A tryptophan on one loop of the target, flanked by a phenylalanine and an aspartate, is the most distinctive residue of this site. The target is an N-acetyltransferase from Intestinibaculum porci, possibly just one domain of it, and the binder is a nanobody of 126 residues.

Target sequence: MSPMELLRINKHNQDYAFFNALNQEAFPDEERWDLHHALHYPIPADVMGIYDAGKPVGLYMALSNEKAVYVCYLAIHKDLRGHGYGSKALKCICEHYQGKQICLDLEKQDPKADNAHQRKIRKEFYLHNGFYETHYSMNFWDLSFELLCFDAHFDADLFRELCVYLTTDEIDPHIIWEG

Starting nanobody: QVQLQESGGGLVQAGGSLRLSCAASGGTFSKYNVAWFRQAPGKAREFAAGIDKTGGYTDYEDSVKGRFTISRDNAKNTMYLQMNSLKPEDTAVYYCAASSEPFIAFRGLEKRAKYWGKGTQVTVSS

The two are predicted to dock like this:
């Protein structure tokens, strides 16, 4: 069993300030789901603190149902990055959702992007931790992201069921086969 | 789809109060998270206050917290900004913005919101 623990975040958690600061540091305003809003918003989200030996080290947010999970946000505290905490956390998350299809998305590789090196490192991190390319993109607004799946055979319809929670009159997040 | 129109701006002396309104038409206002942004002369447009579609979550820029109160009345399709204890540095054009996006930080609406009002001028004299 992983020595790490996953605990639901609520407003009364003694580490709430840690998780709130981490969320604001790790995600730019245009991509961030504010912690307070996520805890208040009525969609089926797991808003989770990641602990190592009783100390908060990270957080994640995921949409899930009985069969599938979409990990929308995952962050490790900046002072702990590059020290193996990400791999340990990801292993713990995948064990927590054992039996479900586990997916996440990331920025597509673009050698011309200012953050091209970071995009490469981020993708290599997931590939080394049991994720693989589905060859689908996740389209959200006018942006397109690469979709990765953990371990088991990817079933696109299971992921589409989770996309329903993200769909509004204004936006229609969906996946497209890329070949 | 939704059209936004600000009103209630004007000239007010420092220490005074003003109430801005953002009226929505052409859509179902209760589906939108909404926010106020302001732009002072020569400065970038910045977040002032936001309120989610339910009214249960609000957020404020630090410089206005405690002085400004955001609210909404979904039956009237209107969002409000009550501005008290106004200072000359509150002088700006105030814009309302709206989005139905599920993942939202109100500050991020500056880049992602599709629906904006034309703005209303607030001038605070010393």
């Amino acid at each position: 069993m992983s020595p790490m623990e996953l605990l639901r975040i609520n407003k009364h958690n003694q580490d709430y300030a840690f998780f709130n600061a981490l969320n604001q540091e790790a995600f730019p305003d245009e991509e961030r789901w504010d912690l307070h809003h996520a805890l208040h918003y009525p969609i089926p989200a797991d808003v989770m603190g990641i602990y190592d030996a009783g100390k908060p080290v990270g957080l994640y947010m995921a949409l899930s149902n009985e069969k599938a999970v979409y990990v929308c946000y995952l962050a490790i505290h900046k002072d702990l990055r590059g020290h193996g905490y990400g791999s340990k956390a990801l292993k713990c998350i995948c064990e927590h959702y054992q039996g479900k299809q586990i997916c996440l998305d990331l920025e597509k590789q673009d050698p011309k992007a200012d953050n091209a090196h970071q995009r490469k490192i981020r993708k290599e991190f997931y590939l080394h931790n049991g994720f693989y390319e589905t060859h689908y993109s996740m389209n959200f607004w006018d942006l397109s992201f690469e979709l990765l799946c953990f371990d088991a055979h990817f079933d696109a319809d299971l992921f589409r069921e989770l996309c329903v929670y993200l769909t509004t009159d204004e936006i229609d997040p969906h996946i497209i086969w890329e070949g | 789809q939704v059209q936004l129109q600000e009103s209630g701006g004007g000239l007010v002396q420092a220490g005074g109060s003003l109430r801005l309104s953002c009226a929505a038409s052409g859509g179902t206002f209760s589906k939108y998270n909404v926010a106020w942004f302001r732009q002072a002369p020569g400065k970038a447009r910045e977040f002032a206050a936001g309120i989610d579609k339910t009214g249960g979550y609000t957020d404020y820029e630090d410089s206005v917290k405690g002085r400004f109160t955001i609210s909404r009345d979904n039956a009237k399709n209107t969002m409000y900004l009550q501005m008290n204890s106004l200072k000359p540095e509150d002088t700006a054009v105030y814009y309302c913005a709206a989005s139905s996006e599920p993942f939202i930080a109100f500050r991020g609406l500056e880049k992602r919101a599709k629906y904006w009002g034309k703005g209303t001028q607030v001038t605070v004299s010393s």

Every structure and every change in binding described here comes from computer prediction, with nothing measured at the bench. Numbering runs sequentially along each chain and follows no antibody scheme.

That tryptophan is the target's Trp141. The site also holds an aromatic patch formed by Trp33, Tyr73 and Phe140, and acidic loops bearing Asp29, Glu30, Asp34, Asp169 and Glu170. The starting nanobody meets these mainly through its CDR3 loop. All substitutions are in the binder, and each variant is built on, and compared with, the best design so far.

## Positions 33 and 103

What happens with glutamine in place of Asn33, in CDR1, and histidine in place of Phe103, in CDR3?

Predicted affinity rises, and both substitutions are kept. Phe103 lay against the target's Trp33, Cys72, Tyr73, Phe140 and Leu166. The smaller, more polar histidine retains only Trp33, but its backbone hydrogen-bonds to the target's Asp34 and His37. Position 33 only grazes His37 with either residue. Elsewhere, the binder's Asp59 no longer sits near the like-charged Asp34. New backbone bonds and less repulsion may offset the lost packing.

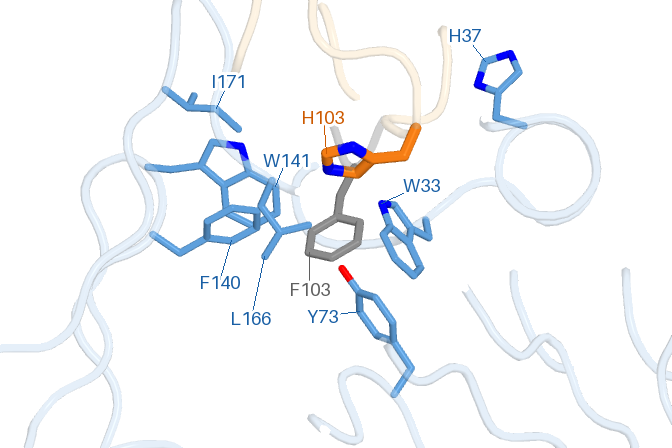
Histidine in place of Phe103, with the old side chain gray, the new one orange, and target residues including Trp33, His37 and Tyr73 blue. Here and below, any dashes link polar atoms that lie close in one sampled model; the description keeps to bonds found in a majority of the models.

## Positions 100 and 111

How does the design fare with asparagine in place of Ser100 and leucine in place of Lys111, both in CDR3?

It ranks far lower, and no reliable pose emerges. Ser100 hydrogen-bonded to the target's Asp169 and Glu170, while Lys111 rested against Glu30. Lengthening the serine or removing a positive charge near acidic residues could each be costly, but the two effects cannot be separated.

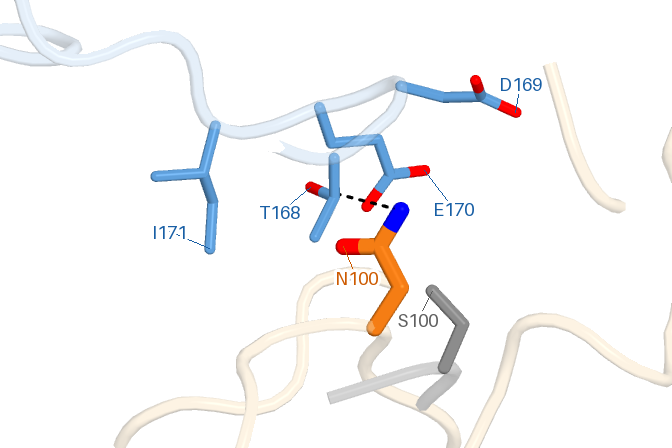
Asparagine in place of Ser100, with the target's Thr168, Asp169, Glu170 and Ile171.

## Positions 101 and 103

What comes of glutamine in place of Glu101 and arginine in place of His103?

This variant ranks higher and becomes the best design so far. Where histidine packed only against the target's Trp33, arginine also reaches Cys72, Tyr73, Phe140, Trp141 and Leu166, and hydrogen-bonds to Tyr70 and Tyr73. Its long stem and polar tip seem suited to a greasy pocket lined with tyrosines. Gln101 gives up the glutamate's hydrogen bond to Trp141 and lies against Glu170 and Ile171. Shedding a negative charge in that acidic neighborhood may also help.

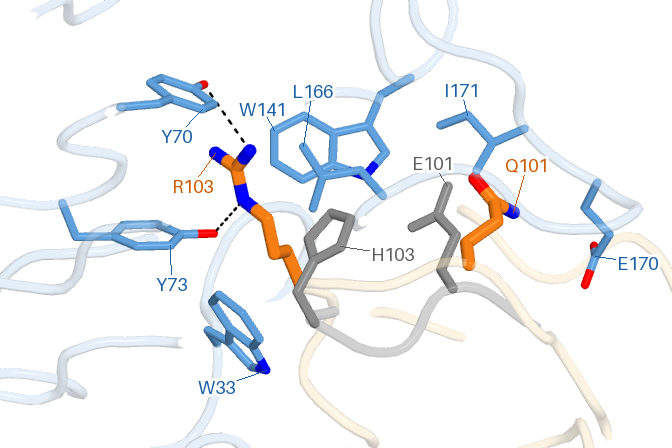
Arginine in place of His103 and glutamine in place of Glu101, with the old binder laid onto the new pose beside the target's Trp33, Tyr70, Tyr73 and Glu170.

## Position 105

What is the effect of serine in place of Ala105, in CDR3?

Predicted affinity rises sharply, and the serine is carried forward. Alanine formed backbone hydrogen bonds with the target's Asp29 and Arg32 and packed against both. Serine keeps the bond to Arg32, bonds to the backbone of Asp29, and nestles against Arg32 and Asp34. The binder's Gln101 also gains bonds to the target's His37 and Trp141. A hydroxyl probably suits this polar spot because it adds a bonding group with very little bulk.

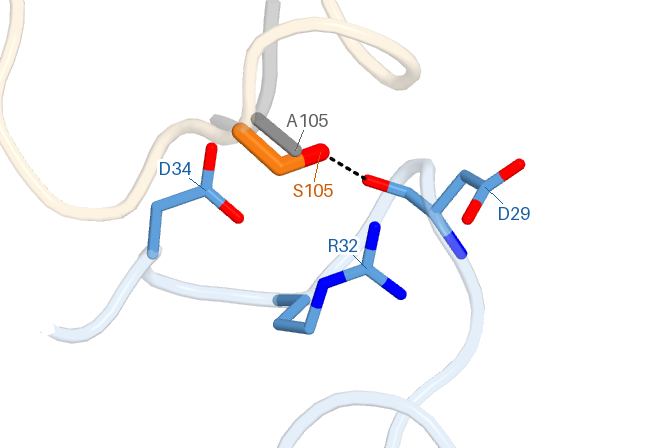
Serine in place of Ala105, with the target's Asp29, Arg32 and Asp34.

## Positions 108 and 115

Where do isoleucine in place of Gly108 and asparagine in place of Tyr115, both in CDR3, leave the design?

They leave it ranked much lower. Glycine hardly reached the target's Asp29 and Glu30, whereas isoleucine presses a hydrocarbon side chain against these acids. Asn115 bonds to the target's Glu170 but lacks the tyrosine's packing there and its bond to Asp169. The binder's Ser100 also loses a bond to Glu170. Either substitution could be responsible.

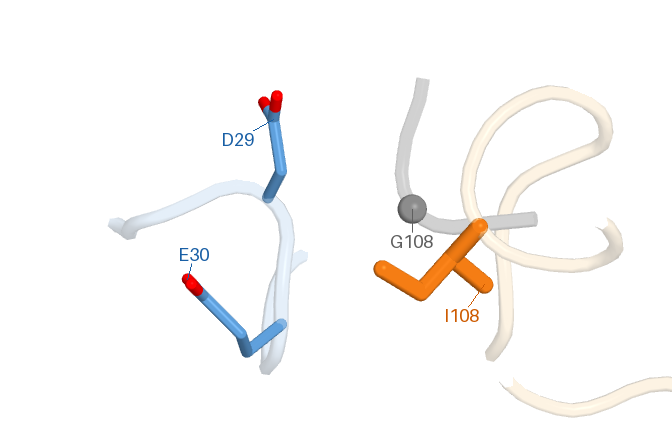
Isoleucine in place of Gly108, with the target's Asp29 and Glu30.

## Position 105 again

What does tryptophan in place of Ser105 do?

Predicted affinity falls steeply. Tryptophan lies against the target's Asp29 and Asp34, but the serine's hydrogen bonds to Asp29 and Arg32 are gone. The binder's Pro102 also comes away from the target's Trp33. The large ring likely keeps the loop from approaching as closely as it does with alanine or serine.

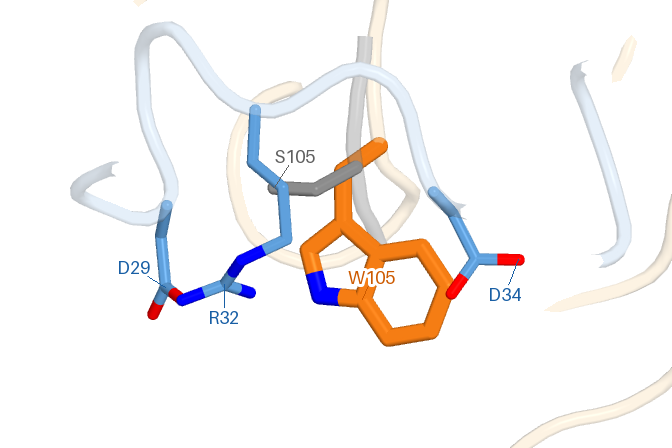
Tryptophan in place of Ser105, with the target's Asp29, Arg32 and Asp34.

## Position 102

What follows from glycine in place of Pro102, in CDR3?

The variant ranks far lower, and the prediction cannot place it with confidence. Proline sat among the target's Trp33, Tyr41, Leu166 and Ile171. Its ring offers a nonpolar surface and restrains the backbone. Glycine does neither, so it probably costs both packing and loop shape.

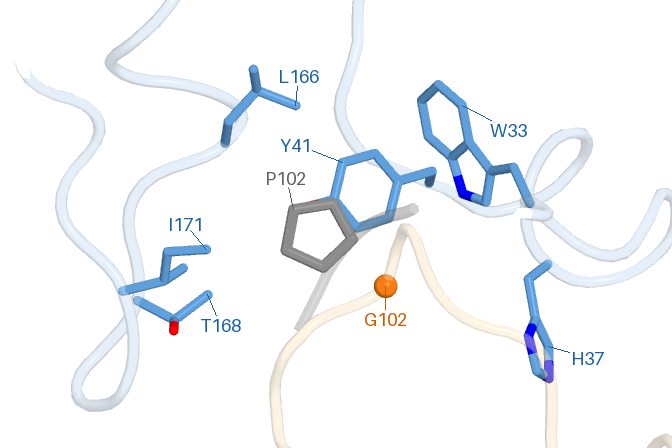
Glycine in place of Pro102, with the target's Trp33, Tyr41, Leu166 and Ile171.

## Positions 104 and 112

How about methionine in place of both Ile104 and Arg112, in CDR3?

A large fall in predicted affinity follows. Met104 keeps the isoleucine's backbone bond to the target's Asp34 and adds one to His37. Met112 packs against the target's Glu30 and Trp141 as arginine did, but loses the bond to the Glu30 backbone and carries no charge. The binder's Arg103 also loses its bond to Tyr73. Packing alone may be too little at position 112, though this pair cannot establish that.

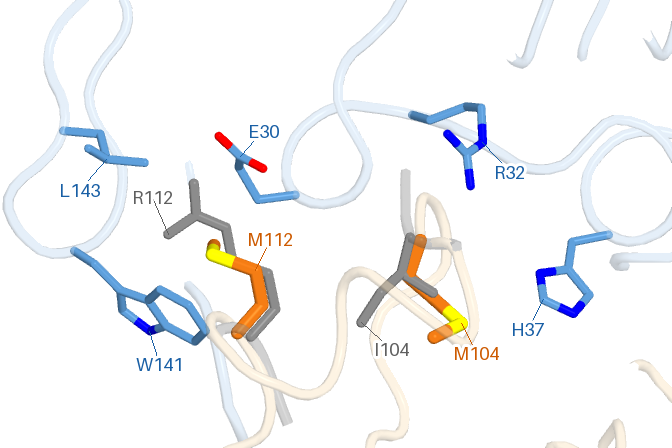
Methionine in place of Ile104 and Arg112, with the target's Glu30, His37 and Trp141.

## Positions 106 and 115

What changes with leucine in place of Phe106 and tryptophan in place of Tyr115, both in CDR3?

The design ranks lower. Leucine preserves the backbone bond to the target's Asp34 but not the phenylalanine's packing against His36. Tryptophan still covers the target's Glu170, yet the tyrosine's bond to Asp169 disappears. Each substitution keeps only part of what the original residue did, which may account for the decline.

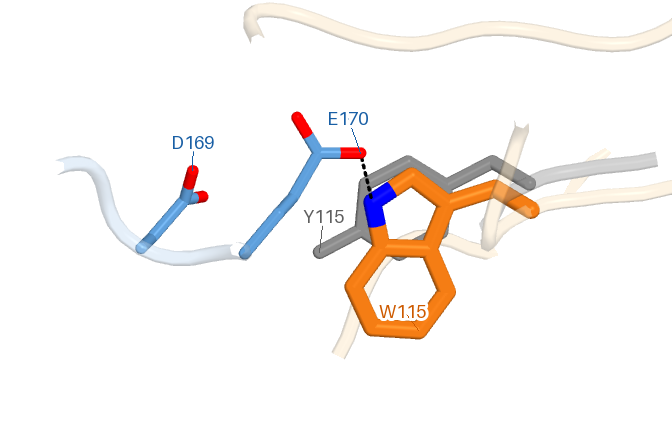
Tryptophan in place of Tyr115, with the target's Asp169 and Glu170.

## Positions 99 and 104

What results from isoleucine in place of Ser99 and leucine in place of Ile104, both in CDR3?

Predicted affinity falls a long way. Ile99 packs against the target's Trp141 and Glu170, but its side chain cannot replace the serine's hydrogen bond to Glu170. Leu104 touches the target's Glu30 and Trp141 and loses the backbone bond to Asp34. Together they exchange polar anchors for packing, apparently a poor trade here.

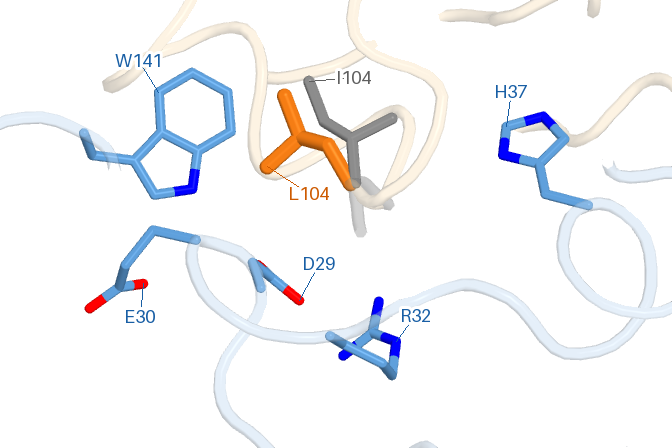
Leucine in place of Ile104, with the target's Glu30, His37 and Trp141.

## Positions 99 and 100

How do aspartate in place of Ser99 and asparagine in place of Ser100 affect the design?

It ranks much lower. Both serines hydrogen-bonded to the target's Glu170. Asp99 instead brings a negative charge close to that glutamate, and Asn100 bonds to the target's Thr168 and Asp169. Repulsion and the loss of the serines' grip on Glu170 are both plausible causes.

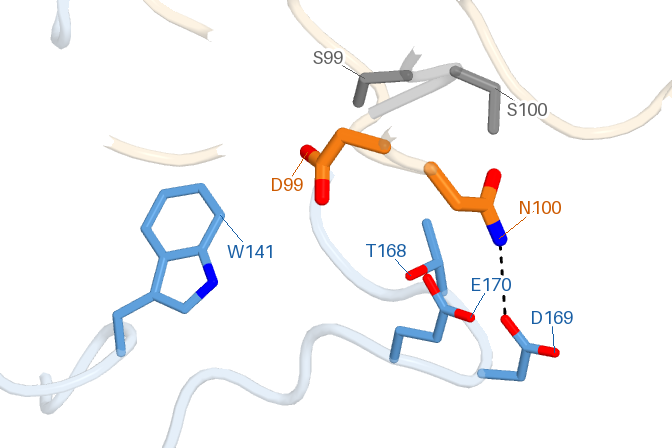
Aspartate in place of Ser99 and asparagine in place of Ser100, with the target's Thr168, Asp169 and Glu170.

## Position 108

What happens with aspartate in place of Gly108?

Predicted affinity falls heavily, with no dependable model of the complex. Glycine sat at the fringe of the target's Asp29 and Glu30, which would be expected to repel another acid. Since the variant with isoleucine here also ranked far lower, the loop may also need glycine's small size or unusual backbone freedom.

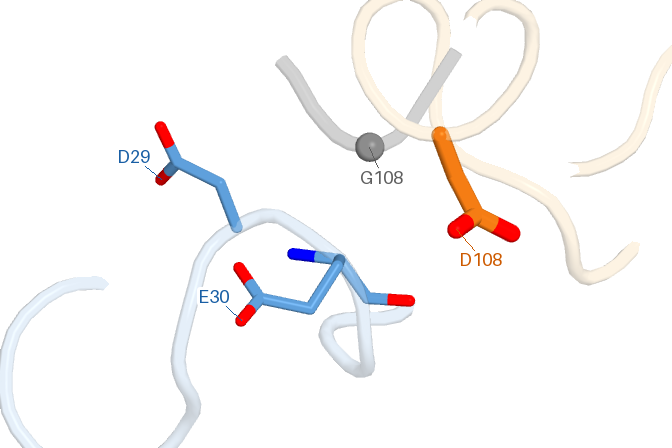
Aspartate in place of Gly108, with the target's Asp29 and Glu30.

## Positions 32 and 101

What is the result of phenylalanine in place of Tyr32, in CDR1, and alanine in place of Gln101?

The variant ranks higher, and both substitutions stay. Position 32 only skims the target's Glu170 with either ring. Alanine loses the glutamine's hydrogen bond to the target's Trp141 but packs against it, while keeping the contacts with Glu170 and Ile171 and the backbone bond to His37. The binder's Arg112 gains a salt bridge to Asp142, and its Lys114 bonds to the Asp169 backbone. A smaller residue at 101 may let the loop settle, though neither substitution is tested alone.

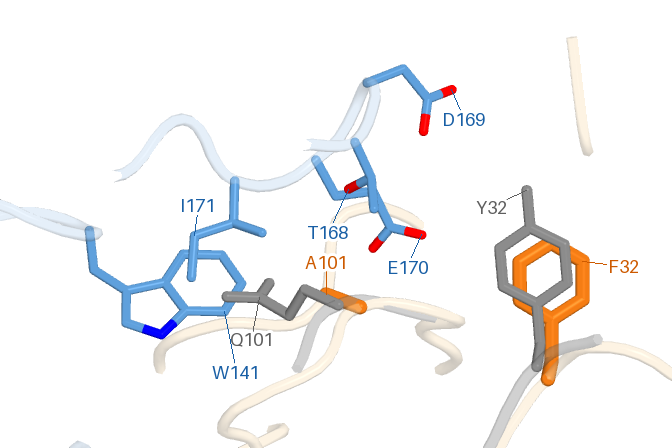
Alanine in place of Gln101 and phenylalanine in place of Tyr32, with the target's Trp141, Glu170 and Ile171.

## Positions 103 and 107

What do phenylalanine in place of Arg103 and lysine in place of Arg107, in CDR3, bring?

They bring a fall in predicted affinity. Phenylalanine fills the target's aromatic pocket, touching Trp33, Tyr73 and Phe140 among others, but lacks the arginine's hydrogen bonds to Tyr70, Tyr73 and Trp141. Lys107 stays against the target's Asp29 and avoids the old closeness to the like-charged Arg32. That change looks harmless, so the missing bonds at 103 seem the likelier cause.

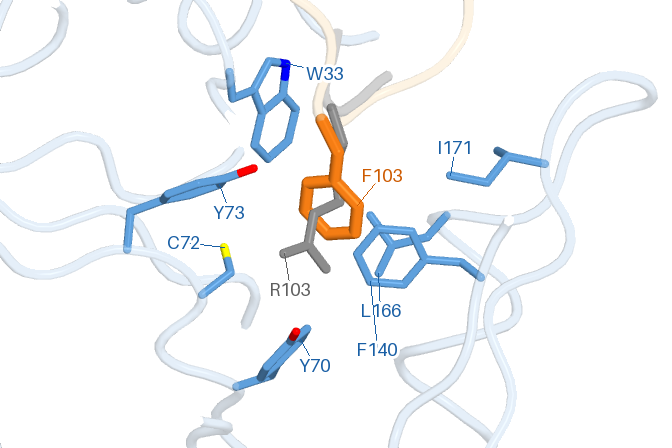
Phenylalanine in place of Arg103, with the target's Trp33, Tyr70, Tyr73 and Phe140.

## Positions 103 and 105

How does phenylalanine in place of Arg103 fare together with arginine in place of Ser105?

This pair ranks far lower, and the binder shifts on the target. Phe103 leaves the target's Tyr73 and Phe140 and lies against Trp33, His37, Ala38 and Tyr41. Arg105 reaches the backbone of the target's Asn23 and Gln24, abandoning the serine's bonds to Asp29 and Arg32. Because phenylalanine stayed in the pocket in the previous variant, the bulk at 105 probably contributes to the shift.

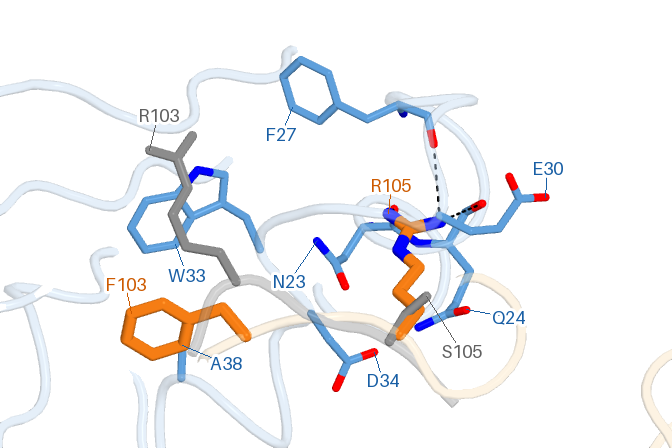
Phenylalanine in place of Arg103 and arginine in place of Ser105, with the target's Asn23, Gln24, Trp33 and Asp34.

## Positions 104 and 112 again

What comes of proline in place of Ile104 and serine in place of Arg112?

Predicted affinity falls sharply, and the binder's position becomes uncertain. Ile104 formed a backbone bond with the target's Asp34 and packed against Trp141. Proline has no backbone NH to donate and could bend the loop. Serine lacks the reach and charge with which Arg112 engaged the target's Glu30, Trp141 and Asp142. Either loss might be enough.

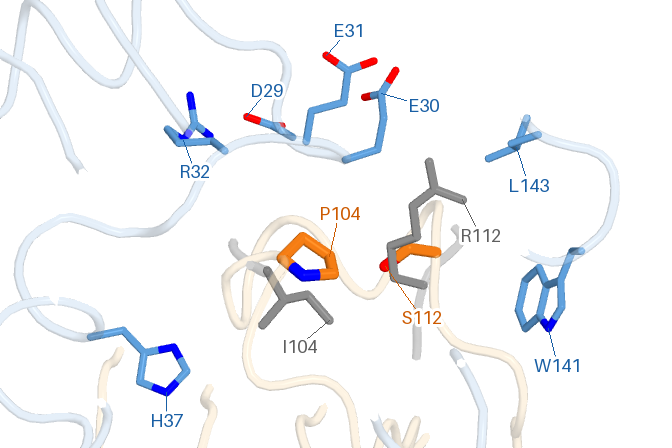
Proline in place of Ile104 and serine in place of Arg112, with the target's Glu30, Arg32 and Trp141.

## Positions 101 and 104

What happens with tyrosine in place of Ala101 and leucine in place of Ile104?

The design ranks much lower. Tyrosine packs against the target's Trp141, Leu166 and Ile171, but loses the alanine's contact with Glu170 and its backbone bond to His37. Leu104 stays on Trp141, and its backbone bonds to His37 instead of Asp34. The binder's Pro102 loses Trp33 and Ile171, and its Arg103 loses the bond to Tyr70, suggesting that the pair unseats the middle of the loop.

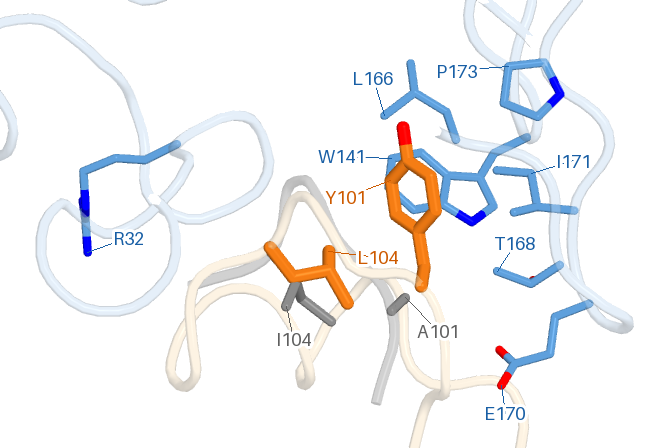
Tyrosine in place of Ala101 and leucine in place of Ile104, with the target's Trp141, Leu166, Glu170 and Ile171.

## What this target wants

The best design overall carries Phe32, Gln33, Ala101, Arg103 and Ser105. It ranks far above the starting nanobody, and its interface is modelled with confidence.

Final nanobody: QVQLQESGGGLVQAGGSLRLSCAASGGTFSKFQVAWFRQAPGKAREFAAGIDKTGGYTDYEDSVKGRFTISRDNAKNTMYLQMNSLKPEDTAVYYCAASSAPRISFRGLEKRAKYWGKGTQVTVSS

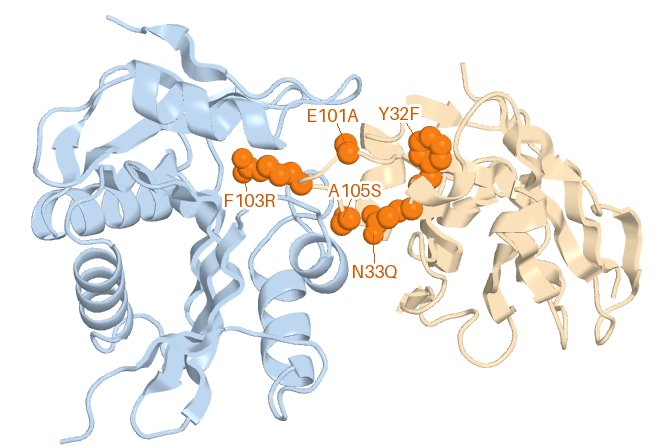
The whole final complex, with the target pale blue, the binder pale orange, and side chains that differ from the start as orange spheres.

The predictions favor an interface carried by the binder's CDR3, especially positions 99 to 106. Serines at 99 and 100 hold the target's Glu170, and a small residue at 101 fits beside Trp141. Proline at 102 supplies nonpolar packing, while arginine at 103 both fills the aromatic pocket and bonds to its tyrosines. Isoleucine at 104 and phenylalanine at 106 present their backbones to the target's Asp34. Serine at 105 fits closely beside Asp29 and Arg32, and basic residues at 111, 112 and 114 pair with Asp142 and Asp169.

The clearest predicted penalties, each seen with a single substitution, come from a bulky residue at 105, glycine at 102 and an acid at 108. Paired substitutions also argue, less directly, against replacing the serines at 99 and 100, Ile104 or Arg112. Along this target's acidic loops, the predictions favor small hydrogen-bonding residues and positive charges over added bulk or negative charge.